# Changing a nanobody against a Streptomyces carrier domain-containing protein

The starting design is a nanobody that sits across a helical face of its target, a carrier domain-containing protein from Streptomyces. Every structure and change in binding here comes from computer prediction rather than experiment.

Starting nanobody: DVQLQASGGGSVQAGGSLRLSCVASQNISSGYLMGWYRQVPGSQRERVALIYGDETDIAGSVEGRFTISRDNAKNSIYLQMNNLKPEDSAVYYCRAIGLGIYWGQGTQVTVSS

Target: MNTESVVNGNELEIAAMLEAAISADLELPDGQRVDWHMTFVELGLDSAAVVAVSGVAGERLGLEVPPEWLFDHPTIHDLARFLARKTSPEDDRV

Numbering runs sequentially along each chain, not by an antibody scheme. The binder's Leu33, Leu50 and Tyr52 gather around target Leu12, while its framework residues Tyr37 and Arg47 bond to target Glu13. CDR3 reaches toward target Arg60. Each variant changes the binder and is compared with the reference, the best design so far, initially this one.

1. In CDR2, Glu55 touches target Leu12; in CDR3, Ile101 meets target Ser5, Val7 and Arg60. Is E55Y+I101F a predicted upgrade?

Result: No, a downgrade. Tyr55 adds target Trp36, and Phe101 lies against target Met17 and Arg60. However, binder Arg47 and Asp57 lose hydrogen bonds to target Asn8 and Asn10, which may outweigh the new packing.

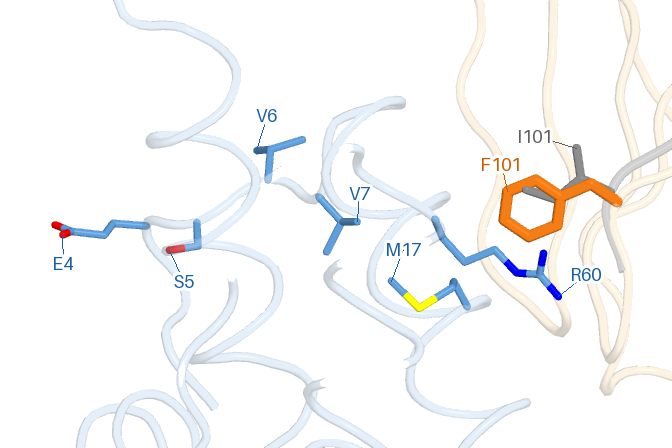
I101F near target Met17 and Arg60, with the old side chain gray, the new one orange and target residues blue. Dashes in these pictures mark polar contacts in a single prediction; the discussion ignores those that don't recur across predictions.

2. In CDR3, Gly98 grazes target Met17 and Ala20, while Leu99 touches target Ala24 and hydrogen-bonds through its backbone to target Arg60. Does G98Y+L99K weaken predicted binding?

Result: Yes, it does. Tyr98 hydrogen-bonds to target Asp30 and Gly31, and Lys99 forms a salt bridge with that aspartate. The Arg60 bond and binder Ile97's contacts with target Val7 and Glu13 disappear, suggesting that the loop trades away a better position.

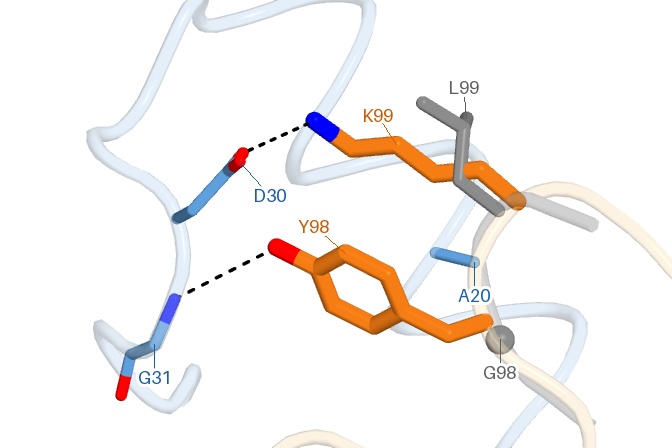
G98Y+L99K near target Ala20, Asp30 and Gly31, with the old binder laid onto the new pose.

3. Gly53 in CDR2 brushes target Arg33, and Tyr102 in CDR3 has no consistent partner. Assume G53A+Y102N were introduced. Is binding predicted to drop?

Result: Yes, sharply, and the binder cannot be placed reliably. The contacts do not explain this, though either residue might support its loop's shape.

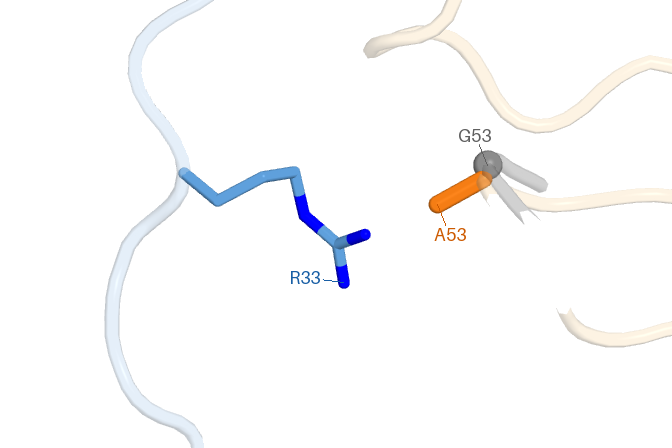
G53A beside target Arg33, with the variant laid onto the earlier design's pose.

4. Tyr52 in CDR2 lies among target Leu12, Ala16, Glu19, Arg33 and Trp36, hydrogen-bonding to Glu19. Binder Leu99 touches target Ala24 and bonds to Arg60. Does the Y52F+L99T variant enhance predicted binding?

Result: No, it is about unaltered, and the reference stands. Phe52 keeps the packing without the hydrogen bond, so the ring probably matters more than the hydroxyl. Thr99 loses Ala24 but retains the backbone bond.

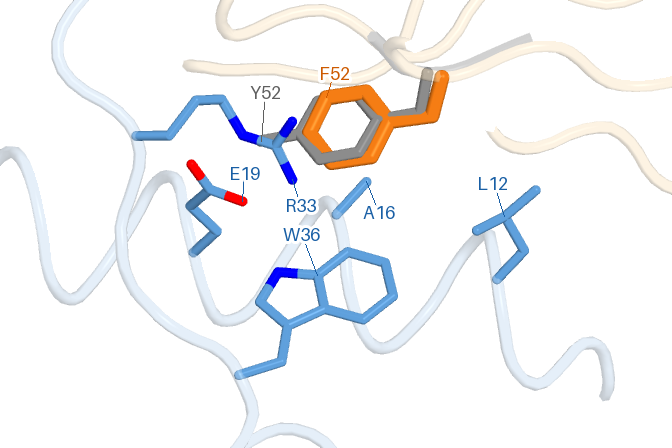
Y52F among target Leu12, Ala16, Glu19, Arg33 and Trp36.

5. Leu33 in CDR1 rests on target Leu12, Glu13 and Ala16, sharing that helix with Tyr52's ring. Is L33M+Y52Q a predicted upgrade?

Result: No, a large downgrade, with no dependable binding arrangement. Flexible methionine and polar glutamine may cover this largely nonpolar patch poorly, although their effects cannot be separated.

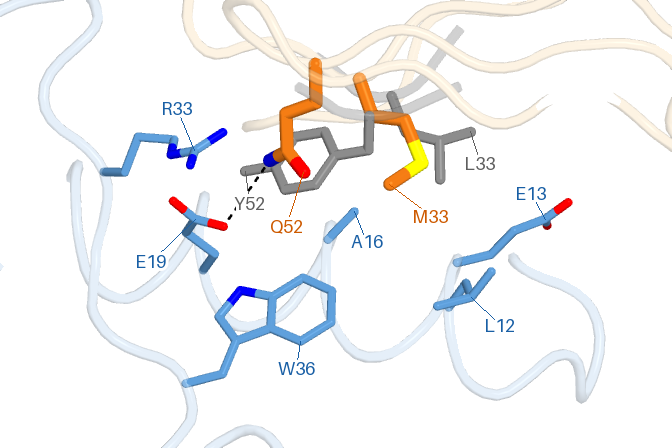
L33M+Y52Q near target Leu12, Ala16 and Glu19.

6. In CDR2, Glu55 touches target Leu12 and Asp57 hydrogen-bonds to target Asn10. Does E55Y+D57Y weaken predicted binding?

Result: No, it strengthens it, and this becomes the reference. The binder shifts: Tyr55 meets target Leu12 and Trp36, while Tyr57 lies against target Asn8 and Gly9 and hydrogen-bonds to Asp92. The framework also reaches target Val94. Replacing acids with rings plausibly suits this acidic target, but E55Y also appeared in variant 1, so its partner change seems to matter.

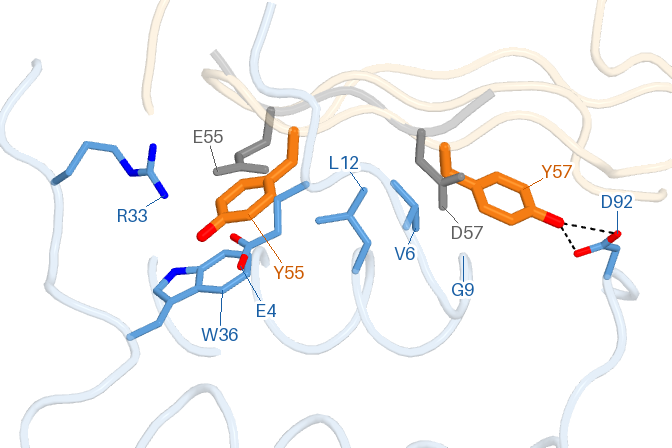
E55Y+D57Y near target Gly9, Leu12, Trp36 and Asp92.

7. Leu50 in CDR2 covers target Gly9, Leu12 and Glu13, and Ile97 in CDR3 also touches Glu13. Assume L50S+I97N were introduced. Is binding predicted to drop?

Result: Yes, steeply, leaving the binder's position uncertain. Both replacements are polar and serine is much smaller, which probably strips nonpolar cover from the central helix.

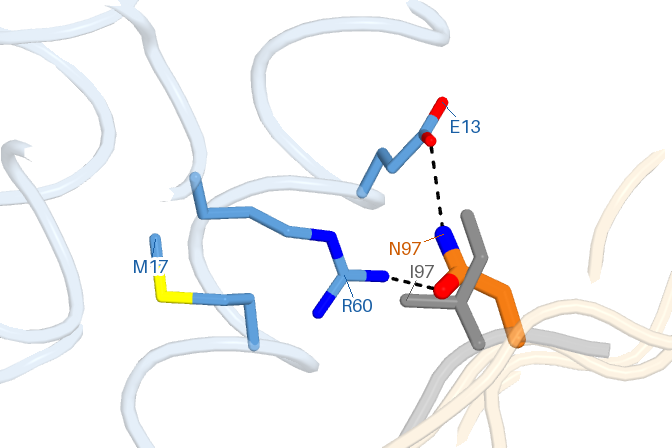
I97N near target Glu13, Met17 and Arg60.

8. Asp54 in CDR2 touches target Asn2, while Ile101 in CDR3 now only skims target Arg60. Does the D54I+I101F variant enhance predicted binding?

Result: Yes, it does, and both changes carry forward. Ile54 rests against target Glu4, and the backbones of binder Ile54 and Thr56 hydrogen-bond to those of target Glu4 and Val6. Phe101 meets target Met17 and Arg60, as in variant 1. Removing an acid near Glu4 may help the backbones pair, though neither change is tested alone.

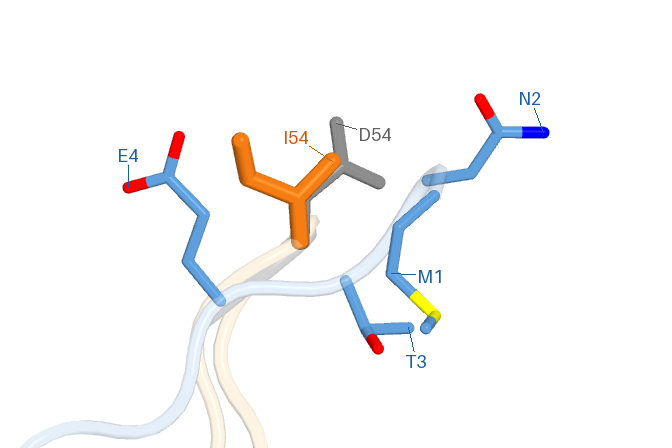
D54I beside target Asn2, Thr3 and Glu4.

9. Binder Leu33 sits on target Leu12, Glu13 and Ala16. Binder Leu99 now covers target Ala20, Ala21 and Ala24, still bonding to Arg60. Is L33Y+L99T a predicted upgrade?

Result: No, a large downgrade, and no credible placement emerges. L99T was tolerated in variant 4, so crowding by Tyr33 is the likelier cause, although the reference has since changed.

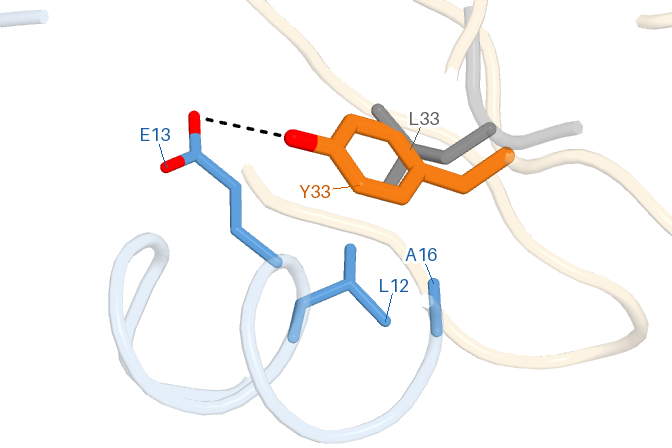
L33Y beside target Leu12, Glu13 and Ala16.

10. Thr56 in CDR2 pairs its backbone with target Glu4 and Val6, and Gly100 in CDR3 hardly reaches target Arg60. Does T56L+G100Y weaken predicted binding?

Result: No, it strengthens it, giving a new reference. Leu56 keeps the backbone bonds and adds target Thr3, while Tyr100 lies against Arg60. Together they seem to extend the packing without disturbing the center.

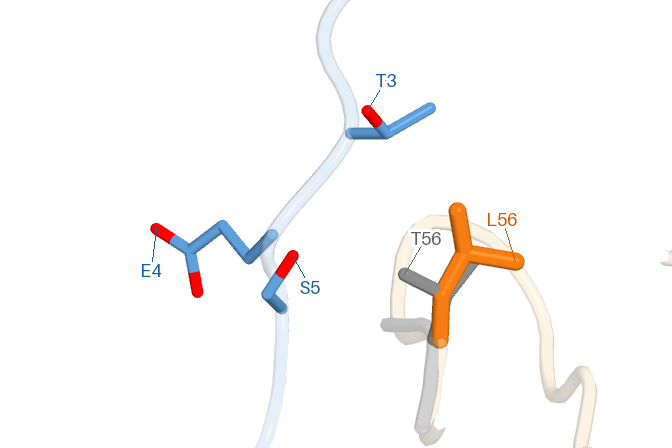
T56L beside target Thr3, Glu4 and Ser5.

11. In CDR1, Ser30 lightly touches target Asp30 and Gly31, and the binder's own Gly31 grazes target Ala20. Assume S30N+G31K were introduced. Is binding predicted to drop?

Result: No, it is predicted to stay about level, so the reference is kept. Asn30 finds no lasting partner. Lys31 forms a salt bridge with target Asp30, but binder Arg95 loses its bridge to target Asp92, perhaps canceling the gain.

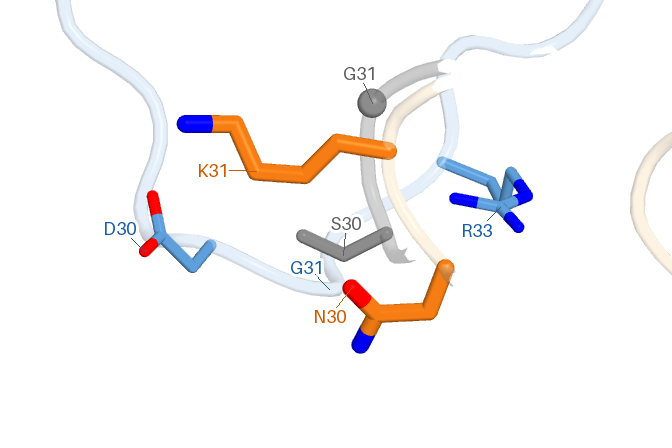
S30N+G31K near target Asp30, Gly31 and Arg33.

12. Binder Tyr52 meets target Leu12, Ala16 and Trp36 and bonds to Glu19. Nearby, binder Tyr55 touches target Glu4, Val6, Leu12 and Trp36. Does the Y52E+Y55R variant enhance predicted binding?

Result: No, it greatly reduces it. Glu52 gains a salt bridge with target Arg33 but sits near the negative Glu19, while Arg55 approaches the positive Arg33. Repulsion and the loss of aromatic surface probably outweigh the bridge.

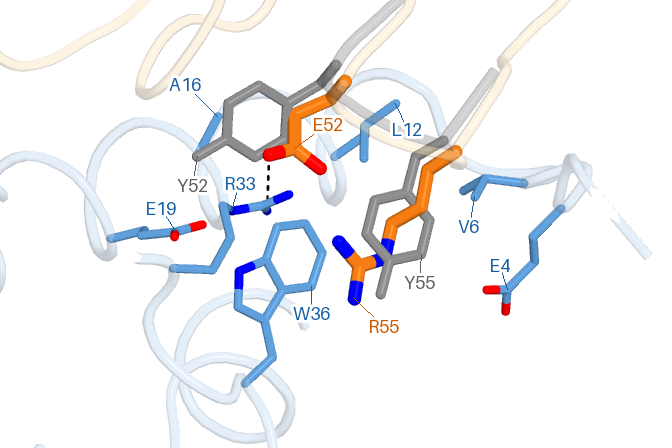
Y52E+Y55R near target Leu12, Glu19, Arg33 and Trp36.

13. Binder Ile54 touches target Asn2 and Glu4, with a backbone bond to the latter, and Tyr55 spans target Glu4, Val6, Leu12 and Trp36. Is I54H+Y55W a predicted upgrade?

Result: No, a downgrade. Trp55 has the same partners as tyrosine, while His54 keeps only the backbone bond. Lost packing at position 54 is a plausible cause, though the larger ring at 55 could contribute.

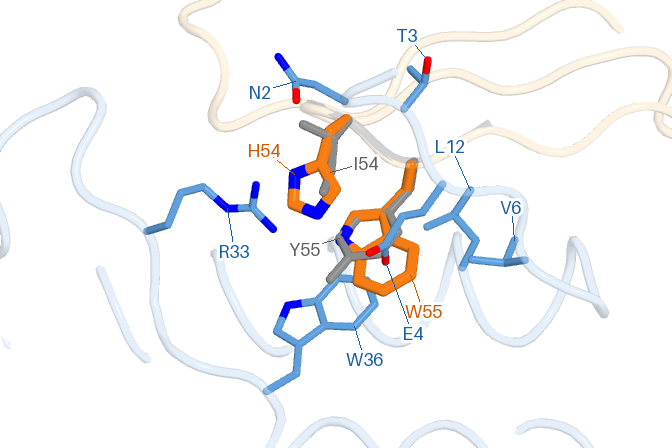
I54H+Y55W near target Asn2, Glu4, Leu12 and Trp36.

14. Binder Leu33 contacts target Leu12, Glu13 and Ala16, and binder Tyr100 leans on target Arg60. Does L33I+Y100D weaken predicted binding?

Result: Yes, severely, and the complex has no trustworthy arrangement. Isoleucine branches closer to the backbone and may fit poorly. Aspartate could in principle pair with Arg60, but it removes the ring, so either change may be responsible.

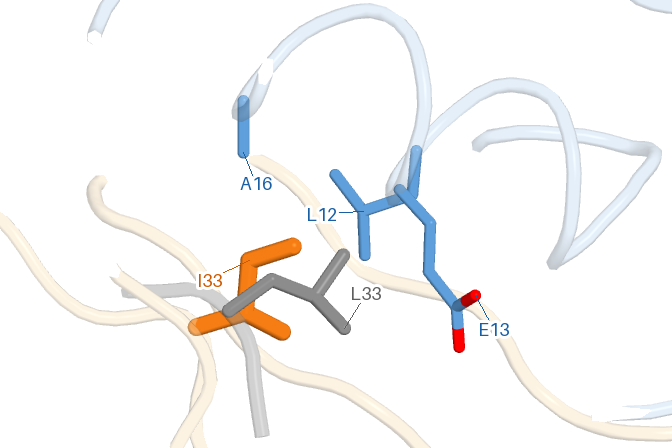
L33I beside target Leu12, Glu13 and Ala16.

15. Binder Leu33 lies beside target Glu13 and its nonpolar neighbors, while Arg95 in CDR3 forms a salt bridge with target Asp92. Assume L33R+R95K were introduced. Is binding predicted to drop?

Result: Yes, by a wide margin, with no convincing docked position. Lysine preserves the charge at 95, so the likelier problem is a long, charged arginine in leucine's place, even with Glu13 nearby.

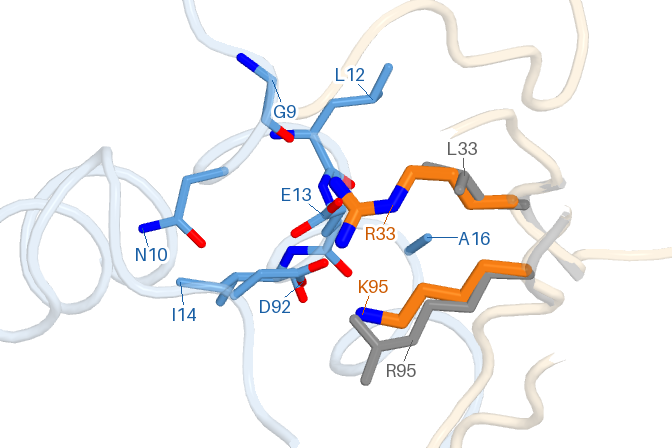
L33R+R95K near target Leu12, Glu13 and Asp92, with the variant laid onto the earlier design's pose.

16. Binder Leu33 and Tyr52 both cover target Leu12 and Ala16, and Tyr52 bonds to target Glu19. Does the L33Y+Y52N variant enhance predicted binding?

Result: No, it reduces it greatly, and the binder's location is unresolved. A ring at 33 may crowd the helix, while asparagine at 52 probably leaves too much of it uncovered.

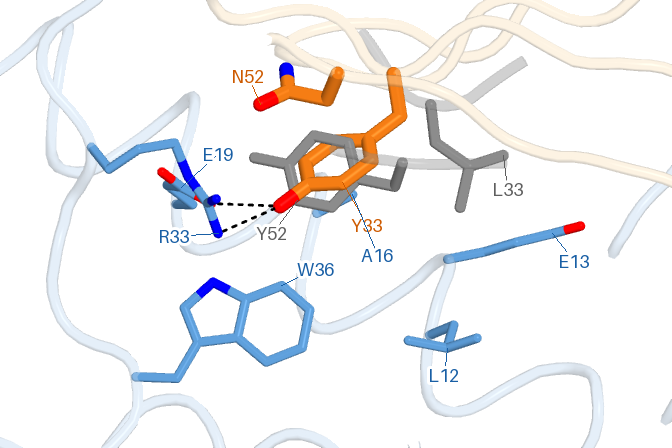
L33Y+Y52N near target Leu12, Ala16, Glu19 and Trp36.

The best design is variant 10, carrying D54I+E55Y+T56L+D57Y+G100Y+I101F. It is predicted to bind far better than the start, with a confidently modelled interface.

Final nanobody: DVQLQASGGGSVQAGGSLRLSCVASQNISSGYLMGWYRQVPGSQRERVALIYGIYLYIAGSVEGRFTISRDNAKNSIYLQMNNLKPEDSAVYYCRAIGLYFYWGQGTQVTVSS

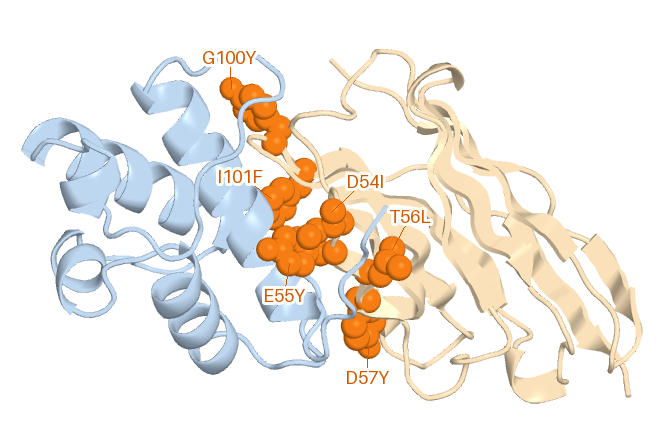
The final complex, with the target pale blue, the binder pale orange and side chains that differ from the start as orange spheres.

The predictions favor nonpolar cover over target Leu12, Glu13 and Ala16: leucine at binder positions 33 and 50, isoleucine at 97 and an aromatic ring at 52. Every variant replacing Leu33 fares far worse, though always alongside another change. Binder Tyr37 and Arg47 supply polar partners for target Glu13 throughout the comparison of start and final design.

Around that center, the predictions favor aliphatic side chains at binder positions 54 and 56, whose backbones pair with the target's N-terminal stretch, and tyrosines at 55 and 57. Rings at 100 and 101 suit target Arg60, with Phe101 also reaching Met17. They argue against making the central positions small, polar or charged, and against adding salt bridges at the expense of existing contacts.